Student: What is the starting design, and how does it sit on its target?

The target, ubiquinone/menaquinone biosynthesis C-methyltransferase UbiE from Methanocorpusculaceae: MGWQADYQMRGPRWAGHAYLLPEISEDALILETGCGNGKTLRSLGQNAVGIDISSAAVQLAGPSALVGDVRHLPFKDSVFDIIFCWHVLGHLFFKERKTAADEMLRVLKPGGVLYFKDFSGNDFRYGKGTEVEPSSFLRGDGIVTHYFEREELISHFGPSDISVVSWDLRIKGVNNHREEILLSHKKNQY

The starting minibinder: MDDDDFQDVFKRAKRRLKRIRKKLKDLDDDDDEDRVEEMEDLYEFASRTIRRIKFAVNKNILKDKDKERYRKELERYLDRIERLLDR

Predicted structure:
Amino acid sequence: MGWQADYQMRGPRWAGHAYLLPEISEDALILETGCGNGKTLRSLGQNAVGIDISSAAVQLAGPSALVGDVRHLPFKDSVFDIIFCWHVLGHLFFKERKTAADEMLRVLKPGGVLYFKDFSGNDFRYGKGTEVEPSSFLRGDGIVTHYFEREELISHFGPSDISVVSWDLRIKGVNNHREEILLSHKKNQY
Amino acid sequence: MDDDDFQDVFKRAKRRLKRIRKKLKDLDDDDDEDRVEEMEDLYEFASRTIRRIKFAVNKNILKDKDKERYRKELERYLDRIERLLDR
């Protein structure tokens, strides 16, 4: 609940923000999980595939997006060179986050790279709403948001490069601390 | 479902979509505006779905059971449009 209705009623939630992308070879086969309206997907080139559970979002995203569930990816083992997972897992409960991580690692090629980004526990919106599991909050829009820590990400993906990016978001003259935690994970070649 | 079966699916779906487009263009101004808009939305979605599934099949990245699930999804949208056209 939440994401399908939101796209149908208001359209893209992320419109206007492009994330910085790593250097990508033209031949790389790329998966973007939670592709939403396709803003990022359109910048990933001809070999990108998007997936989102919301059929309304996929309708907006264009020809490279499929309706699907990150917990049950429709892809064969070891087919993608790169996976982007930006602001996706935070909408799942813990067991589902583990299942989705396992699925993303399954479809990632040996030597391939997974890029993760979501909000950290230091983000100013932490604690807003009703806590429905540790560090996950249900807000009035019906959307659950989970806030991530390093240890959980390592439990999902294994040893990885983890960093933090923060900035101020000004709301009604007040600066609010926004913080994202980022992970890049290179799958072993064995 | 193998790749040959899927090429037949795409050919049949494309022919159905072409017939649907012709019928949508032949609707007069007196038709129910809400009904026509629903059919045009479904037509656009079905057309995009064909391209999306064809892209994934051509990259040979889908599991066989998921190819069949997407085929059924496409057929469901086309059937819905055709039912609306028959009313």

Tutor: Every structure and shift in binding here is a prediction, with no measurement behind it. On the binder's second helix, Phe45, Arg52, Phe55 and Lys59 meet target Gln59, Ala65, Val49 and Asn47, respectively. The following loop, Asn60 to Lys63, runs along target Pro74 to Lys76, with binder Ile61 against target Phe75, Val79 and Phe80. From the third helix, Asp66 and Tyr70 rest on target Pro74.

Student: What does p.Lys18Asp do to the binder?

Tutor: It is predicted to be neutral. Neither side chain at this first-helix position keeps contact with the target, so the starting design remains the reference, the best so far.

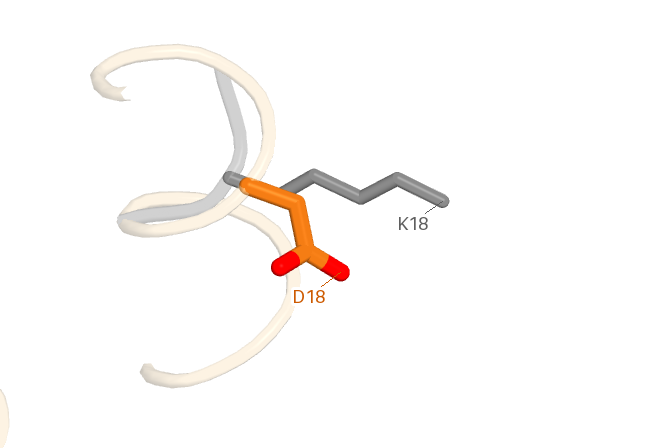
Close-up of p.Lys18Asp, with the old side chain gray and the new one orange; target residues would be blue, but none is near enough to draw. Here and below, any dashes link polar atoms that lie close in one sampled model; the description keeps to bonds found in a majority of the models.

Student: And p.Lys63Met?

Tutor: Predicted affinity holds steady, and lysine stays. Methionine keeps the loop's backbone hydrogen bond to target Pro74 and its packing on Pro74, Phe75 and Lys76. It loses a hydrogen bond to the target's Leu73 backbone but removes a positive charge near target Arg106, effects that may cancel.

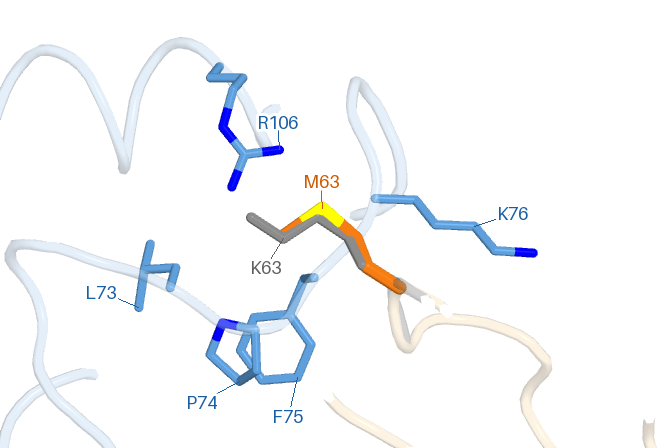
The p.Lys63Met change beside target Leu73, Pro74, Phe75, Lys76 and Arg106.

Student: What about p.Arg48Leu?

Tutor: This is predicted to be neutral and is not kept. Arginine on the second helix only grazes target Gln59, whereas leucine packs against Gln59 and Pro63, without evident reward.

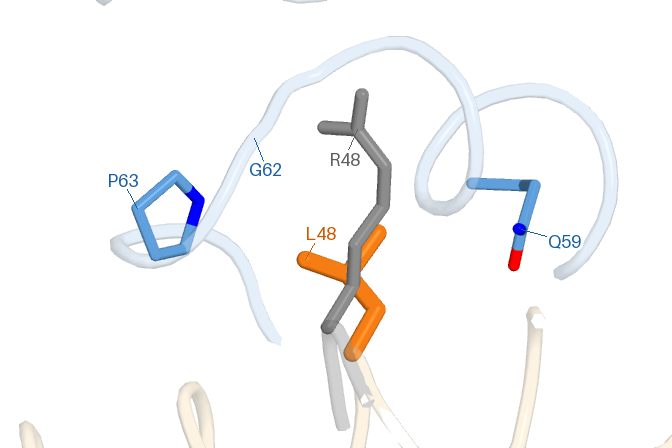
The p.Arg48Leu change near target Gln59, Gly62 and Pro63.

Student: How does p.Ile53Ala + p.Ile61Glu fare?

Tutor: Predicted affinity decreases sharply, and the mutant cannot be placed with confidence. Binder Ile53 only brushes target Leu66, but Ile61 sits on a hydrophobic patch, where burying a charge should be costly. That makes glutamate the likelier cause, though alanine could also loosen the binder's fold.

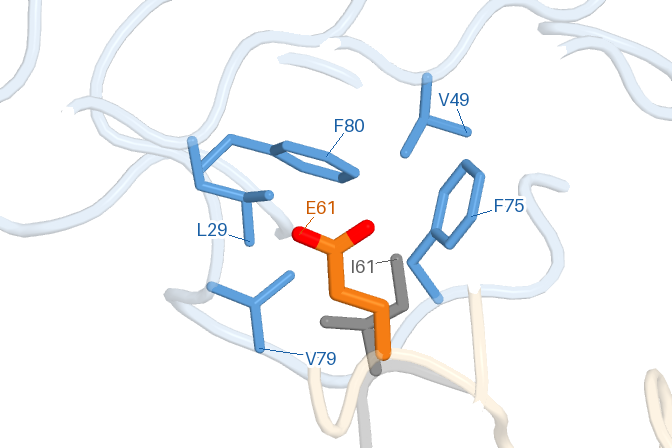
The p.Ile61Glu change laid onto the reference pose, by target Phe75, Val79 and Phe80.

Student: What happens with p.Arg52Phe + p.Ile53Met?

Tutor: The pair is predicted to be neutral, leaving the reference in place. Phenylalanine trades arginine's contacts with target Val58, Pro63 and Ala65 for packing on Val49, Leu66 and Phe75, while methionine has no lasting contact. Binder Arg48 gains a hydrogen bond to the target's Val58 backbone and binder Tyr70 loses one to Val67, so gains may offset losses.

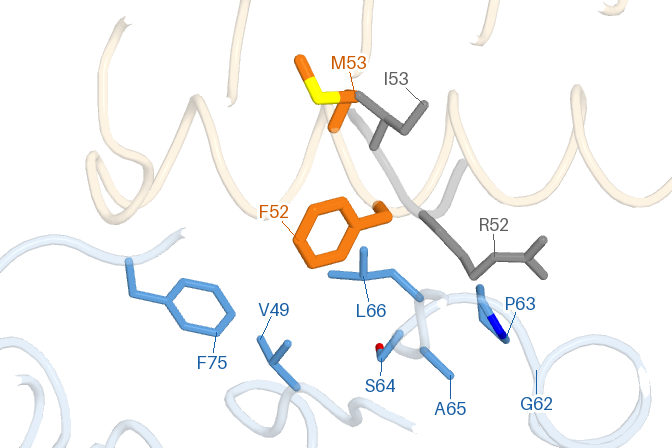
The p.Arg52Phe + p.Ile53Met mutant with target Val49, Pro63, Ala65, Leu66 and Phe75.

Student: And p.Ile61Asp + p.Lys63Asn?

Tutor: That is predicted to be strongly deleterious, with no reliable binding arrangement. Again an acid replaces the isoleucine on the hydrophobic patch. Asparagine may also forfeit the packing that long side chains provide along target Pro74 to Lys76.

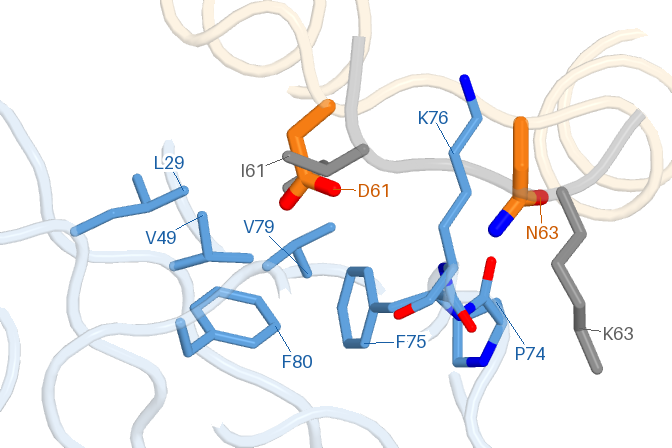
The p.Ile61Asp + p.Lys63Asn mutant overlaid on the reference pose, near target Pro74, Phe75, Lys76, Val79 and Phe80.

Student: What comes of p.Glu44Thr + p.Ile61Val?

Tutor: Predicted affinity increases, and this becomes the reference. Binder position 44 has no steady contact either way. Valine retains isoleucine's packing and backbone hydrogen bond to target Lys76, and adds target Leu29. Binder Phe55, Ala56 and Lys59 gain contacts with target Ala48, Leu66 and Gln46, respectively. A smaller hydrophobic residue may let the binder settle closer, but threonine's share is unknown.

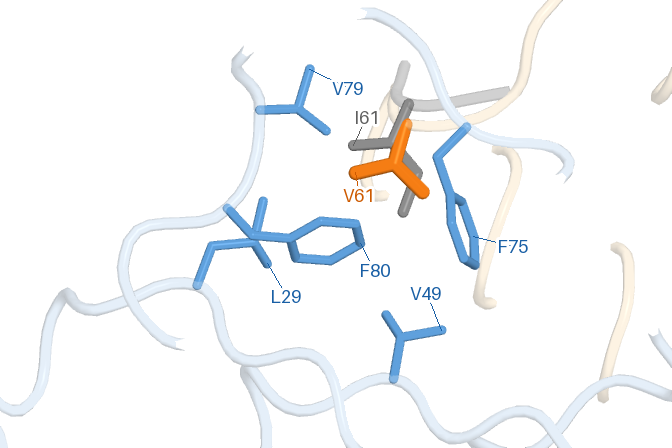
The p.Ile61Val change among target Leu29, Val49, Phe75, Val79 and Phe80.

Student: How about p.Arg48His + p.Asp66Glu?

Tutor: It is predicted to be deleterious. In this reference, Arg48 hydrogen-bonds to the backbone of target Gln59, a contact the shorter histidine loses. Glutamate packs on target Pro74 as aspartate does, but binder Val61 loses target Leu29. Either change could contribute.

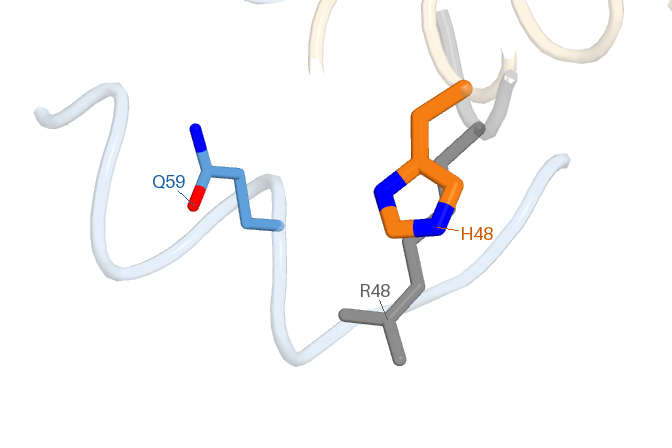
The p.Arg48His change beside target Gln59.

Student: And p.Phe45His + p.Arg52Leu?

Tutor: Predicted affinity decreases, and the binder shifts. Histidine gives up phenylalanine's packing on target Gln59. Leucine hardly reaches the target and cannot replace arginine's hydrogen bonds to the backbone of target Val58, Gln59, Gly62 and Ala65. Together, these losses plausibly unseat the helix.

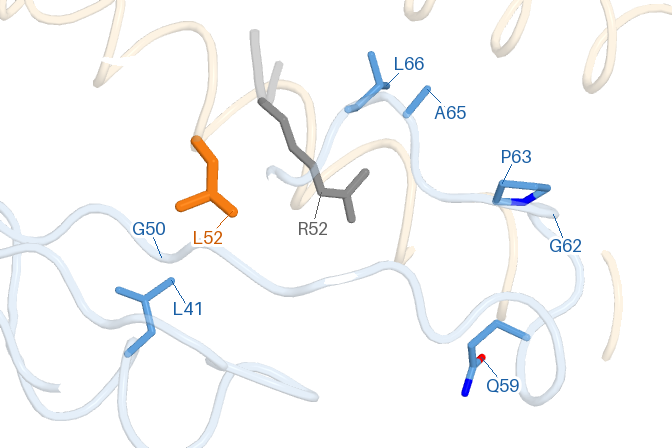
The p.Arg52Leu change with target Leu41, Gly50, Gln59, Gly62, Pro63 and Ala65.

Student: What does p.Lys59Gly + p.Tyr70Asp do?

Tutor: Predicted affinity decreases greatly, and no trustworthy placement emerges. Binder Lys59 hydrogen-bonds to target Gln46 and Asn47, while Tyr70 packs on target Leu66 and Pro74 and bonds to the Val67 backbone. Glycine has no side chain and tends to weaken helices, and aspartate lacks the ring, so both may hurt.

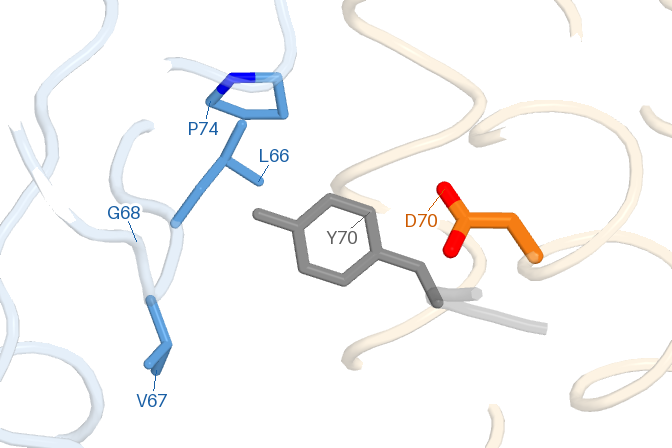
The p.Tyr70Asp change near target Leu66, Val67, Gly68 and Pro74.

Student: What about p.Phe55His + p.Asn60Trp?

Tutor: The mutant is predicted to be strongly deleterious. Histidine keeps phenylalanine's packing on target Ser64 and swaps packing on target Ala48 for a hydrogen bond to its backbone. Tryptophan loses asparagine's hydrogen bond to target Lys76, and binder Val61 loses target Leu29. The bulky ring may disturb the loop, though this pair cannot establish that.

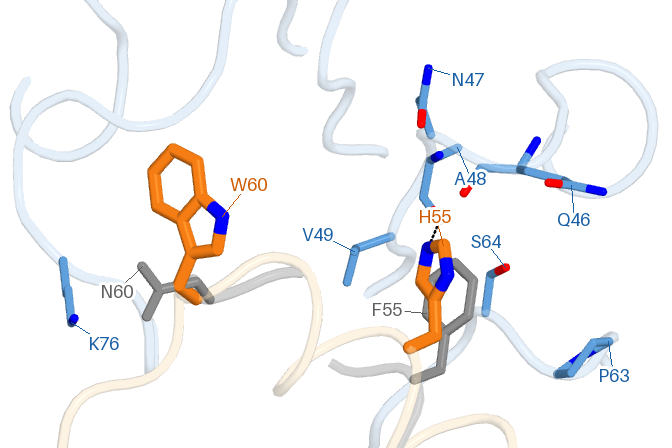
The p.Phe55His + p.Asn60Trp mutant with target Ala48, Ser64 and Lys76.

Student: And p.Phe55Asn + p.Leu62Val?

Tutor: Predicted affinity decreases. Asparagine bonds to the backbone of target Pro63 but gives up the ring's packing on Ala48 and Ser64. Valine keeps target Phe75 and loses Pro74, and binder Lys59 loses its hydrogen bond to target Asn47. Both smaller side chains may cover the target less well.

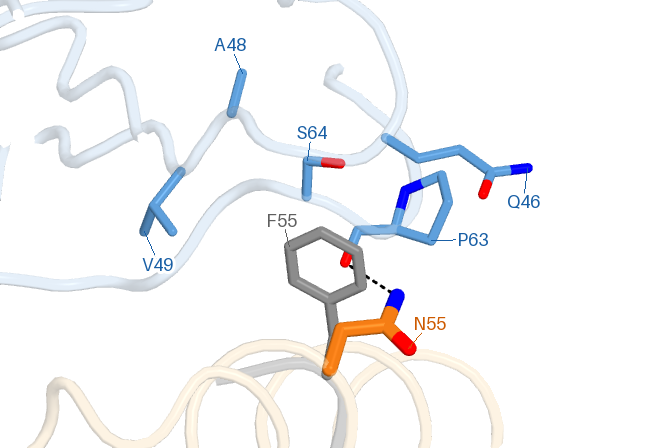
The p.Phe55Asn change beside target Ala48, Pro63 and Ser64.

Student: What does p.Arg52Gln do?

Tutor: It is predicted to be beneficial and joins the reference. Glutamine keeps hydrogen bonds to the backbone of target Val58 and Gly62 and packing on Pro63 and Ala65, while binder Phe45 and Arg48 gain packing on target Ser55 and Gln59, respectively. Glutamine itself touches less than arginine, so contacts alone don't explain the gain. Perhaps a shorter, uncharged donor is cheaper to bury.

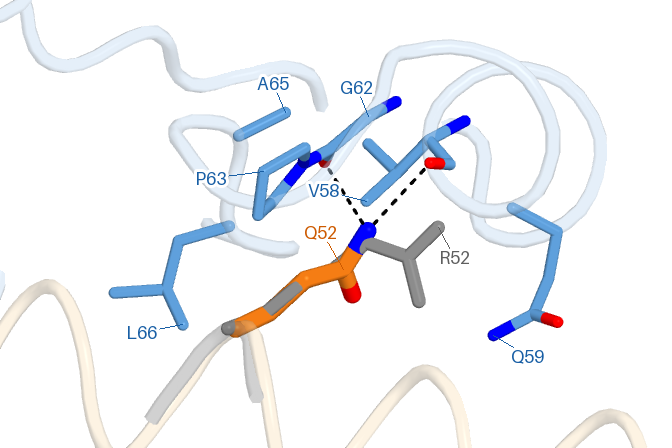
The p.Arg52Gln change with target Val58, Gly62, Pro63 and Ala65.

Student: How does p.Phe45Val + p.Phe55His fare?

Tutor: Predicted affinity increases, and both changes enter the reference. Valine still packs on target Gln59, though the backbone hydrogen bond there and the contact with target Ser55 go. Histidine keeps packing on target Pro63 and Ser64 and adds a hydrogen bond to the Ala48 backbone, while binder Lys59 reaches target Leu29. Neither change is isolated, but histidine's presence here points to tryptophan as the earlier problem, albeit in a different background.

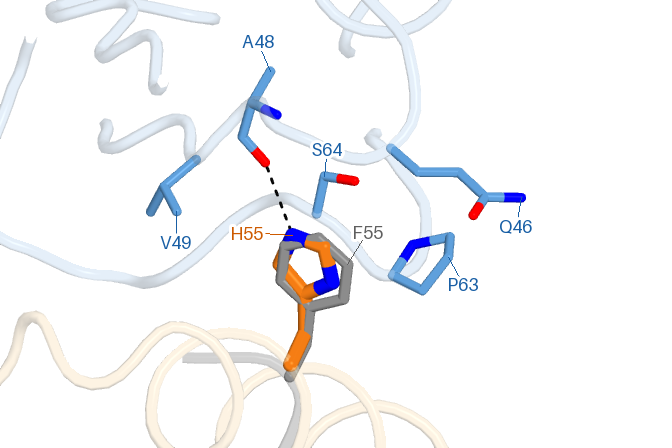
The p.Phe55His change near target Ala48, Pro63 and Ser64.

Student: And p.Arg51Phe?

Tutor: It is predicted to be neutral, so arginine stays. Either side chain merely skims target Pro63 from the second helix.

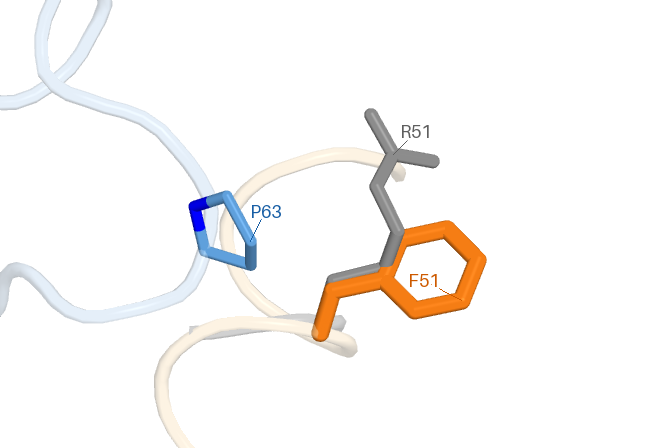
The p.Arg51Phe change beside target Pro63.

Student: What about p.Lys18Asp + p.Asp30Lys?

Tutor: Predicted affinity is about the same, and the reference stands. These charge reversals, in the binder's first helix and a loop, involve no steady target contact.

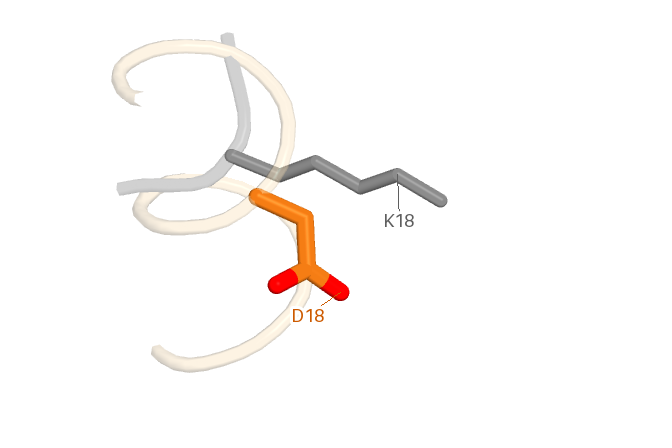
The p.Lys18Asp change, with no target residue close enough to show.

Student: And p.Lys18Asp alone on this reference?

Tutor: It is again predicted to be neutral and is not kept. Position 18 stays clear of the target. Binder Asn60 loses a backbone hydrogen bond to target Lys76, at no apparent cost.

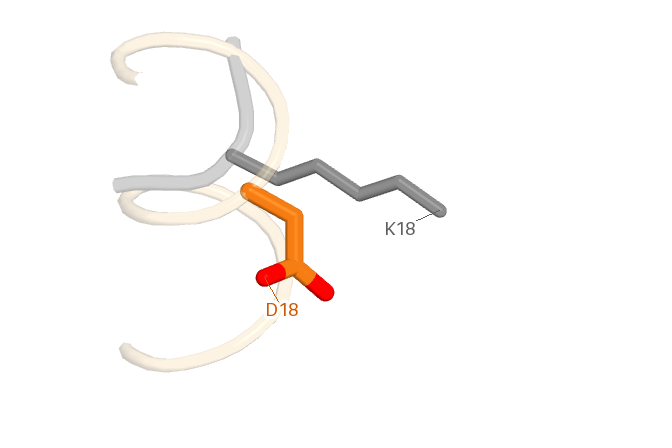
The p.Lys18Asp change, with no target residue within drawing range.

Student: Which design is best overall?

Tutor: The one carrying p.Glu44Thr + p.Phe45Val + p.Arg52Gln + p.Phe55His + p.Ile61Val. Its predicted affinity is far above the starting design's, and its interface is modelled with confidence.

Its sequence: MDDDDFQDVFKRAKRRLKRIRKKLKDLDDDDDEDRVEEMEDLYTVASRTIRQIKHAVNKNVLKDKDKERYRKELERYLDRIERLLDR

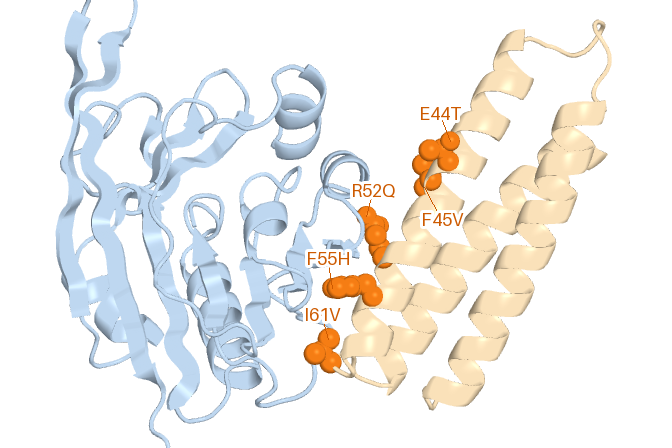
The whole final complex, with the target pale blue, the binder pale orange and side chains that differ from the start as orange spheres.

Student: So what does this target want from a binder?

Tutor: The predictions favor a compact hydrophobic residue at binder position 61, against target Leu29, Phe75, Val79 and Phe80. Around it, they favor Asn60 bonding to target Lys76, Leu62 on target Pro74 and Phe75, and a long side chain, lysine or methionine, at 63.

Along the second helix, they favor side chains that pack while hydrogen-bonding to exposed target backbone: Arg48 to Gln59, Gln52 to Val58 and Gly62, His55 to Ala48, and Lys59 to Gln46. Valine suffices at binder position 45, and Tyr70 supplies a ring against target Leu66 and Pro74.

Above all, they argue against acids at 61, tryptophan at 60, and stripping the side chains at 59 and 70. Histidine at 45 or 48, leucine at 52, asparagine at 55 and valine at 62 also look unfavorable, though all these warnings come from paired changes. The changes tried at binder positions 18, 30 and 51 make little predicted difference.